Biochemist: The target is a DUF4258 domain-containing protein from a Methanophagales archaeon: MLTETIVDRFNREIRFTRERWDYIVSKRPIMSEYKNQFIDTIKEPELIKTSVYDPEVVLYYKHFKNILGGKYMVTVIKMNTDRFVLTGYISDRIKEGDVIWRKD

The starting binder is an antibody Fv: VH: QVQLVQSGAEVKKPGSSVKVSCKASGYSFTGSIMNWVRQAPGQGLEWMGRIKPDDGDTDYNGKFKGRVTITADKSTSTAYMELSSLRSEDTAVYYCARLRLAIEAIAYWGQGTLVTVSS VL: DIVMTQTPLSLPVTPGEPASISCRSSKSLLKSRDMTALYWYLQKPGQSPQLLIYQVSNRHSGVPDRFSGSGSGTDFTLKISRVEAEDVGVYYCAQGLENPWTFGGGTKVEIK

Predicted complex (target, then binder):
Amino acid sequence: MLTETIVDRFNREIRFTRERWDYIVSKRPIMSEYKNQFIDTIKEPELIKTSVYDPEVVLYYKHFKNILGGKYMVTVIKMNTDRFVLTGYISDRIKEGDVIWRKD
Amino acid sequence: QVQLVQSGAEVKKPGSSVKVSCKASGYSFTGSIMNWVRQAPGQGLEWMGRIKPDDGDTDYNGKFKGRVTITADKSTSTAYMELSSLRSEDTAVYYCARLRLAIEAIAYWGQGTLVTVSS
Amino acid sequence: DIVMTQTPLSLPVTPGEPASISCRSSKSLLKSRDMTALYWYLQKPGQSPQLLIYQVSNRHSGVPDRFSGSGSGTDFTLKISRVEAEDVGVYYCAQGLENPWTFGGGTKVEIK
Repeated sequence: MLTETIVDRFNREIRFTRERWDYIVSKRPIMSEYKNQFIDTIKEPELIKTSVYDPEVVLYYKHFKNILGGKYMVTVIKMNTDRFVLTGYISDRIKEGDVIWRKD
Repeated sequence: QVQLVQSGAEVKKPGSSVKVSCKASGYSFTGSIMNWVRQAPGQGLEWMGRIKPDDGDTDYNGKFKGRVTITADKSTSTAYMELSSLRSEDTAVYYCARLRLAIEAIAYWGQGTLVTVSS
Repeated sequence: DIVMTQTPLSLPVTPGEPASISCRSSKSLLKSRDMTALYWYLQKPGQSPQLLIYQVSNRHSGVPDRFSGSGSGTDFTLKISRVEAEDVGVYYCAQGLENPWTFGGGTKVEIK
């Protein structure tokens, strides 16, 4: 079984499979239109915050003017020893959590 | 909440071994990295090694090569550090400490276990 | 192994005054673009170490904003803008670029 990985801005390998993308799209069909922005958010995020619920879950944020007139792409990653995409969504909000990195 | 609870203090003779336990709770034990750090009385902190509980992969500080064995029991979420051929200079407080992978930092520390090596 | 050198070794302070602690590494701690593996810990009397600052300048959860970190490459600084009585203890810098992790020798902050 082939496993797709995306190397993020910090040279970390993030596992992101076709099956995981299909699951994300099945839950949020609009996401099918924005796979490039989803991947770009992992590669070049603008803000990374922790989850308030799980200290090893992080949210990568990037704003895109071409998503519904200007929304954030949010990529949710589990930072276990095997780093992987949990889910993703589009939002006009940035959730609570500690900032772990911010683009200047 | 992440908690690391260590076994109690021990008094040992030179030449013997000690095995310190560290029971983890709060989040995934097998998706994490457990470190061991010691502190001799009045001294600084010294990293001893770490284990990945998922596959048992270890890495040790070369200073302790051959004397330190770190293991993990997934069924009890417990890590162990065994130090053999004890010497008086091994008297220290021994900490387990979990690396928080989201920030790549040793962030969660056990309460420490005093091991005293004396004749 | 990467050598971490801290100064001063002892730092007596008056409550309400600033404090500054220097840390130097024997090699650059730059791990990747915009990420440097430099950390600060506080060990209060009778306690385990606690993480204060990760990756040079980010405060760990619950750390007051009077603590700030700065620096790059091999030279790093921890500042306490106004020392409080609860800030006493030994401060350690640490590197996590390479195993073994290595720590500075510590800076004892105490009320004079």

Where do they meet?

Structural biologist: Numbering runs sequentially along each chain, with H: and L: marking the binder's heavy and light chains and target residues left unprefixed. CDR-H3 lies against Pro55, Glu56 and the Met79 to Thr81 loop, and reaches Arg12 and Arg83. CDR-H1 meets Thr81, while the light chain covers Arg9, Phe10, Glu44 and Val99 to Trp101. All structures and outcomes here are computed predictions, unconfirmed by experiment.

Biochemist: How does L:p.Arg33Ile + L:p.Ser61Tyr affect the favourability of binding?

Structural biologist: It is predicted to go down. In CDR-L1, L:Arg33 forms a salt bridge with Glu44 and rests against Arg9 despite their like charges. Isoleucine loses the bridge and only grazes Arg9 and Phe10. Position L:61 in CDR-L2 skims Asp98 either way, so the lost bridge is the likelier cause. The starting design remains the current lead.

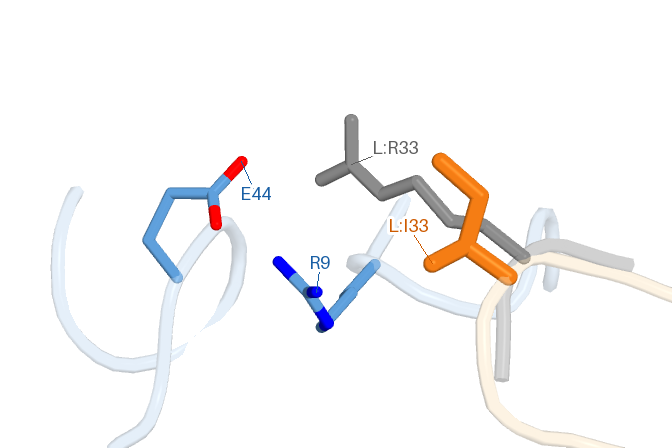
L:p.Arg33Ile, with the old side chain gray, the new one orange, and target Arg9 and Glu44 blue. These views use one predicted model apiece and draw its polar contacts as dashes; the text follows the consensus of the predictions, so the two can differ.

Biochemist: Could L:p.Arg33Tyr + L:p.Gln55Ile cost the binder some grip?

Structural biologist: Yes, the predicted grip loosens greatly. Tyrosine cannot replace arginine's charge opposite Glu44, while L:Gln55 in CDR-L2 has only a glancing contact with Ile100 to lose. The variant has no reliable placement on the target, so I cannot describe new contacts or divide the blame.

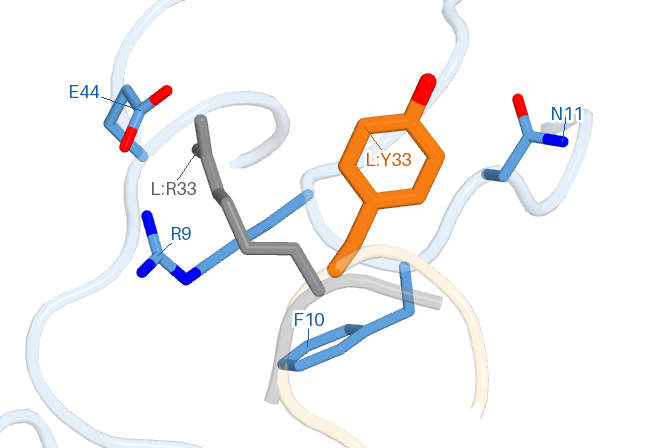
L:p.Arg33Tyr with target Arg9, Phe10, Asn11 and Glu44.

Biochemist: What happens to binding with H:p.Arg98Tyr + H:p.Ala102Pro?

Structural biologist: It is expected to deteriorate. Both sit in CDR-H3, where position H:98 stays marginal to the interface. H:Ala102 hydrogen-bonds to Glu56 through its backbone. Proline fits against Glu56, Val58 and Met79 but lacks an amide hydrogen, which plausibly explains why that bond disappears. The H:Leu101 bond to Glu56 and the H:Glu104 bridge to Arg83 also go.

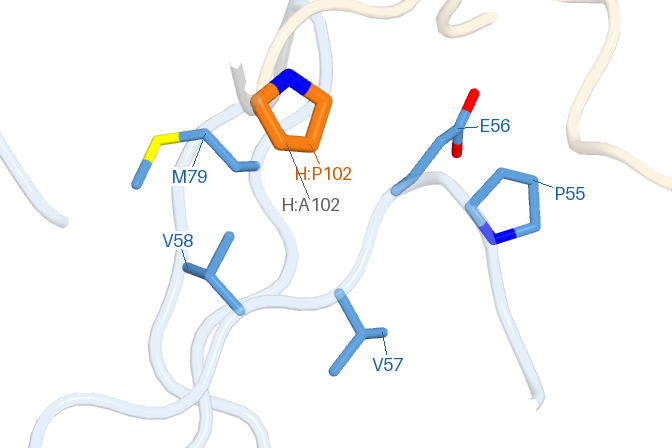
H:p.Ala102Pro with target Pro55, Glu56, Val57, Val58 and Met79.

Biochemist: How's binding affected by H:p.Arg100Val?

Structural biologist: Very negatively, in the prediction. H:Arg100 in CDR-H3 lies against Pro55 and hydrogen-bonds to its backbone. Valine is short and has no side-chain donor, which may be why no dependable complex emerges.

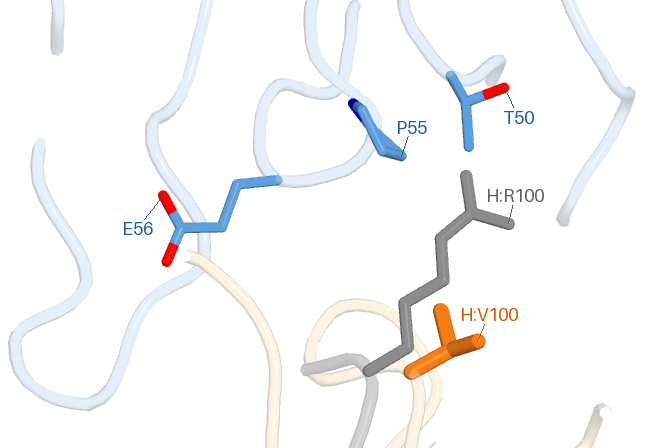
H:p.Arg100Val with target Thr50, Pro55 and Glu56.

Biochemist: Would H:p.Glu104Tyr strengthen the grip?

Structural biologist: No, it sharply weakens the modelled grip. H:Glu104 in CDR-H3 forms salt bridges with Arg12 and Arg83. The variant's contacts are uncertain, but a neutral ring presumably leaves that positive patch without its countercharge.

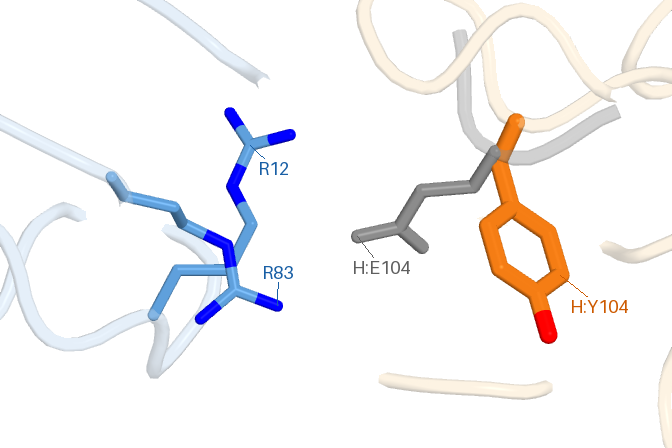
H:p.Glu104Tyr with target Arg12 and Arg83.

Biochemist: How does the thermodynamic favourability of binding respond to H:p.Ile33Pro?

Structural biologist: It falls steeply, as computed. H:Ile33 in CDR-H1 sits against Thr81, and with proline the binder finds no convincing position. Proline's constrained backbone may distort this stretch of the antibody.

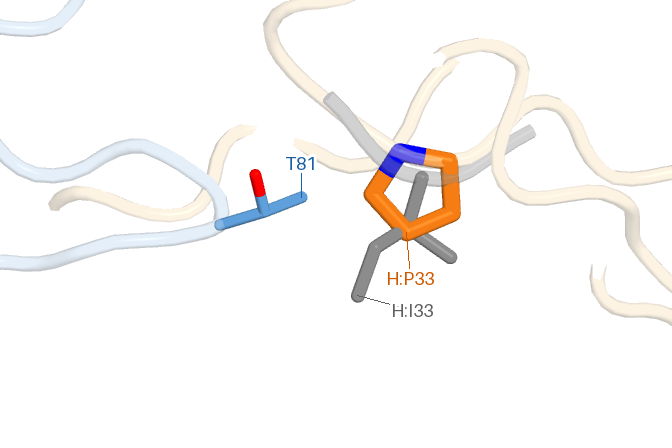
H:p.Ile33Pro with target Thr81.

Biochemist: Could H:p.Leu99Met cost the binder some of its hold?

Structural biologist: No, the predicted hold tightens, and this variant becomes the current lead. Leucine and methionine both merely brush Glu56 from CDR-H3, and H:Ala102 actually loses its packing against Glu56, so the contacts don't explain the gain. Flexible, unbranched methionine might let the loop settle more comfortably.

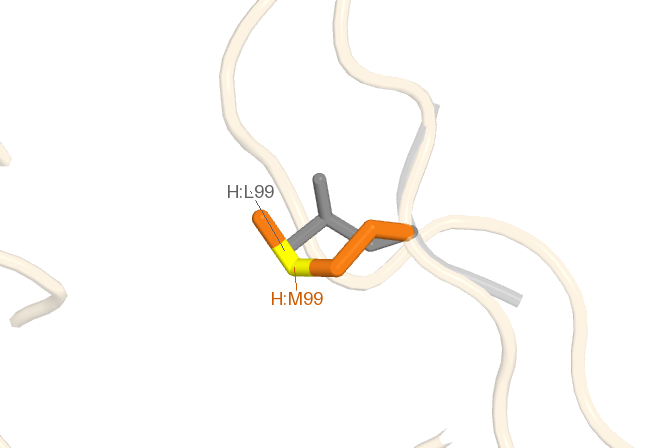
H:p.Leu99Met, with no target residue near enough to draw.

Biochemist: What happens when that lead also carries H:p.Ile33Leu + H:p.Arg100Gly?

Structural biologist: Binding is predicted to deteriorate badly, with no trustworthy structure to inspect. Leucine is a conservative replacement beside Thr81, whereas glycine removes the whole side chain that holds Pro55. I suspect the glycine, given the valine result, though the swaps aren't separated.

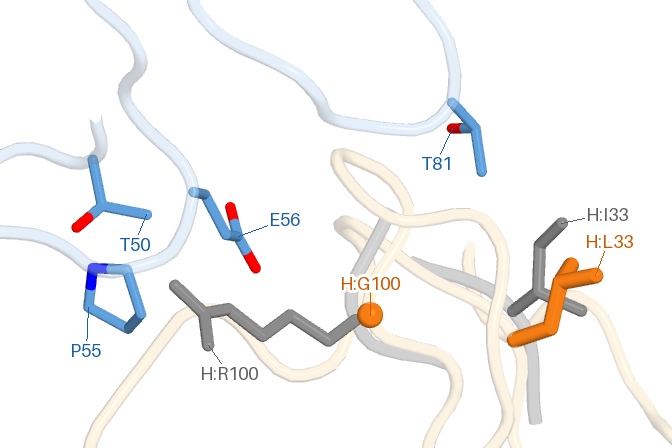
H:p.Ile33Leu + H:p.Arg100Gly with target Thr50, Pro55, Glu56 and Thr81.

Biochemist: How's binding affected by H:p.Gly31Gln + H:p.Arg100Asn?

Structural biologist: Negatively, by a wide computed margin. In CDR-H1, glutamine keeps glycine's backbone bond to Thr81, adds another hydrogen bond there and leans on Asn80. Asparagine, however, gives up Pro55 and finds no lasting partner, while H:Leu101 loses its Glu56 bond and Met79 packing. The added contacts apparently cannot make up for a loosened CDR-H3.

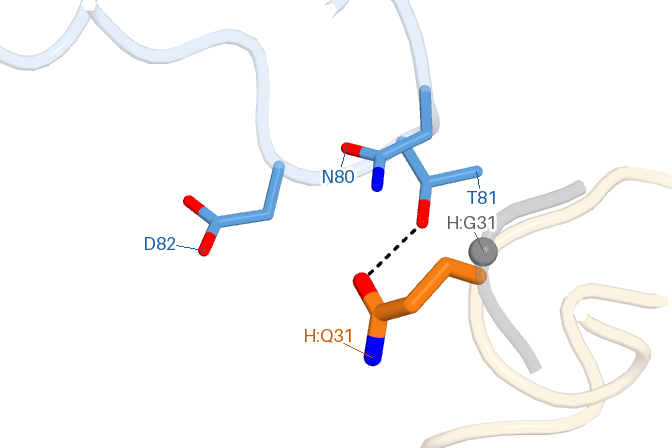
H:p.Gly31Gln with target Asn80, Thr81 and Asp82.

Biochemist: Would H:p.Leu101Tyr strengthen the binder's hold?

Structural biologist: No, the expected hold is much weaker. Tyrosine keeps leucine's backbone bond to Glu56 and its contacts with Met79, Asn80 and Thr81, and also reaches Arg83. But H:Ile33 and CDR-H2's H:Lys52 both stop packing against Thr81, suggesting that the larger ring pushes this target loop away from them.

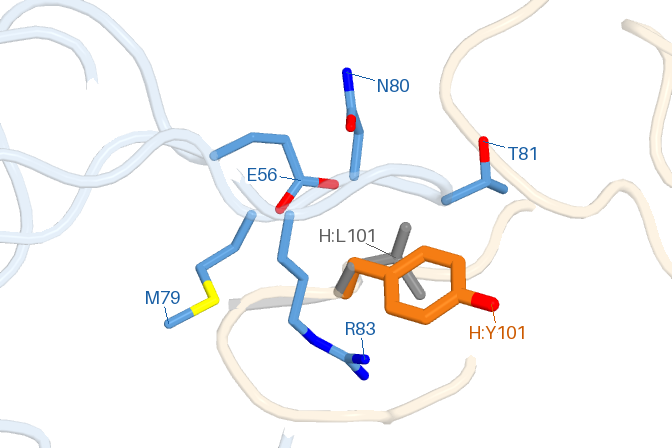
H:p.Leu101Tyr with target Glu56, Met79, Asn80, Thr81 and Arg83.

Biochemist: How is the favourability of binding affected by H:p.Tyr108Thr?

Structural biologist: It drops a long way in the prediction. H:Tyr108, at the end of CDR-H3, only skims Pro55, and threonine makes no consistent contact. Elsewhere, H:Arg100 loses its packing with Pro55, H:Lys52 its packing with Thr81, and L:Ser61 a hydrogen bond to Asp98. The ring may therefore brace the binding loop.

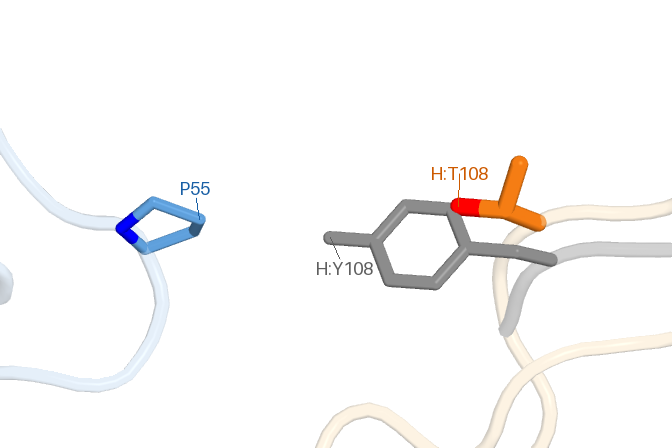
H:p.Tyr108Thr with target Pro55.

Biochemist: Could H:p.Leu101Arg + H:p.Ala102Trp cost some grip?

Structural biologist: Yes, the modelled grip loosens drastically. In the current lead, both residues bond to Glu56 through their backbones and nestle against Met79. Larger replacements may crowd that close approach, although the resulting complex is too uncertain to show it.

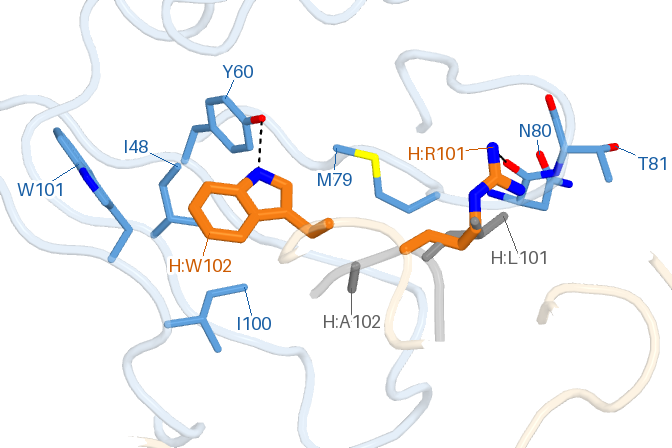
H:p.Leu101Arg + H:p.Ala102Trp with target Ile48, Tyr60, Met79, Asn80, Thr81, Ile100 and Trp101.

Biochemist: What happens to binding with H:p.Ala102Lys + L:p.Asn58Met?

Structural biologist: It is expected to deteriorate severely, and no credible arrangement appears. L:Asn58 in CDR-L2 only brushes Val99 and Ile100. A long, charged lysine in alanine's small space beside Met79 seems the likelier problem, but methionine could contribute.

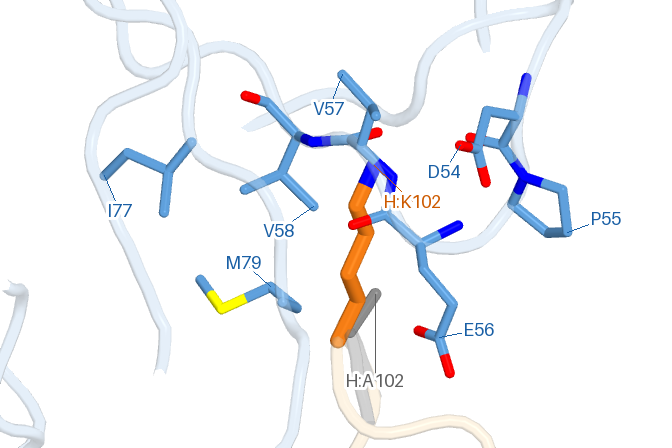
H:p.Ala102Lys overlaid on the earlier design's pose, with nearby target residues including Pro55, Glu56, Val58, Ile77 and Met79.

Biochemist: How's binding affected by H:p.Ile33Tyr + L:p.Asn58Thr?

Structural biologist: Positively, by prediction, so both swaps join H:p.Leu99Met in the current lead. Tyrosine rests on Thr81 as isoleucine does, and threonine stays at the fringe of Val99 and Ile100. H:Asp54 gains a hydrogen bond to Thr81 and H:Ala102 regains its packing against Glu56, while H:Leu101 and H:Ala102 draw away from Met79. The heavy-chain loops may be seating better, but neither swap can take sole credit.

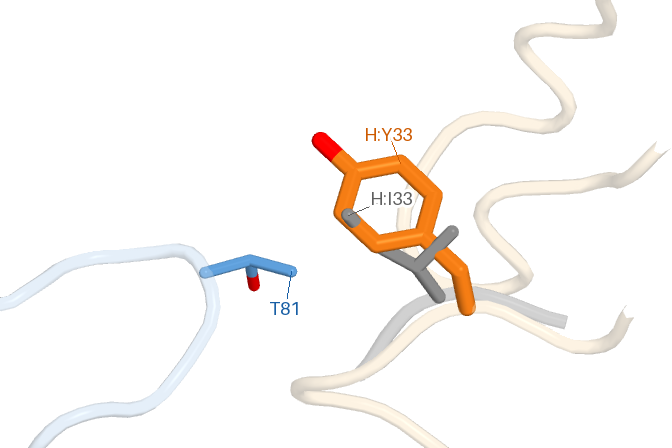
H:p.Ile33Tyr with target Thr81.

Biochemist: Would H:p.Ala102Arg strengthen the grip?

Structural biologist: No, the computed grip weakens greatly, and the current lead stands. Alanine both touches Glu56 and bonds to it through the backbone, whereas the arginine variant cannot be placed with confidence. Arginine's bulk probably outweighs any attraction to that acidic residue.

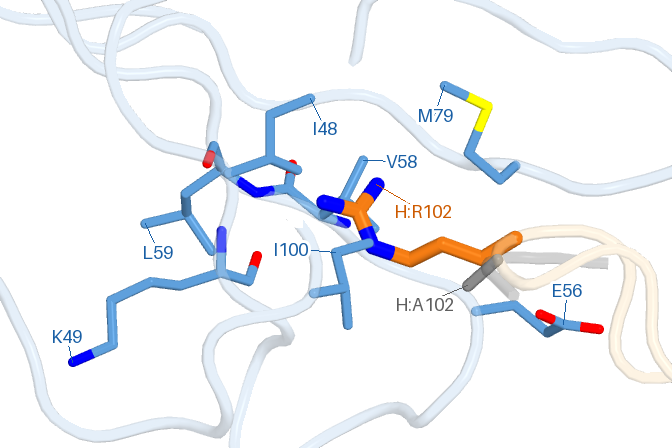
H:p.Ala102Arg overlaid on the earlier design's pose, with nearby target residues including Ile48, Glu56, Val58, Met79 and Ile100.

Biochemist: Which design comes out best overall?

Structural biologist: The one carrying H:p.Ile33Tyr + H:p.Leu99Met + L:p.Asn58Thr, which has a confidently modelled interface and is predicted to bind far better than the start: VH: QVQLVQSGAEVKKPGSSVKVSCKASGYSFTGSYMNWVRQAPGQGLEWMGRIKPDDGDTDYNGKFKGRVTITADKSTSTAYMELSSLRSEDTAVYYCARMRLAIEAIAYWGQGTLVTVSS VL: DIVMTQTPLSLPVTPGEPASISCRSSKSLLKSRDMTALYWYLQKPGQSPQLLIYQVSTRHSGVPDRFSGSGSGTDFTLKISRVEAEDVGVYYCAQGLENPWTFGGGTKVEIK

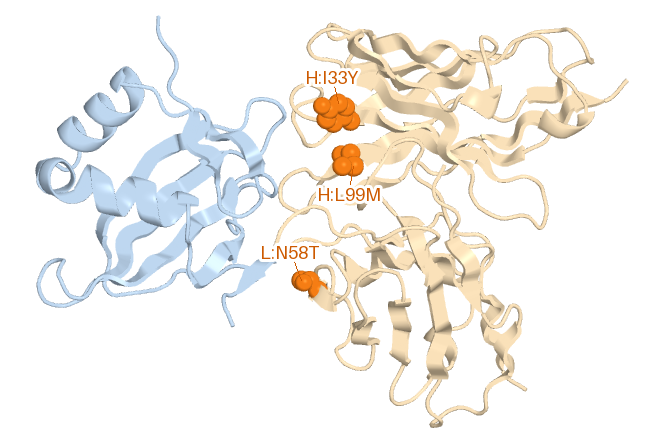
The whole final complex, with the target pale blue, the binder pale orange and the side chains that differ from the start as orange spheres.

Biochemist: So what does this target want from a binder?

Structural biologist: The predictions favour a closely fitted CDR-H3. That means arginine at H:100 to reach Pro55, leucine at H:101 and a small alanine at H:102 presenting their backbones to Glu56, and an acidic H:Glu104 facing Arg12. Methionine at H:99 and tyrosine at H:108 are preferred despite little direct contact, perhaps as loop supports.

Around Thr81, they favour the backbone bond from H:Gly31, a hydrogen bond from H:Asp54, and packing from H:Lys52 and H:Tyr33, whose benefit is seen only together with L:Thr58. On the light chain, the favoured design pairs L:Arg33 with Glu44 and L:Asp34 with Arg9, while L:Met35 covers Phe10 and L:Tyr54 covers Ile100.

They argue against proline at H:33, shortening H:Arg100, enlarging H:Leu101 or H:Ala102, and trading away the charge of H:Glu104 or, less certainly, L:Arg33. Extra contacts at one position seem to be poor value when neighbouring residues lose theirs.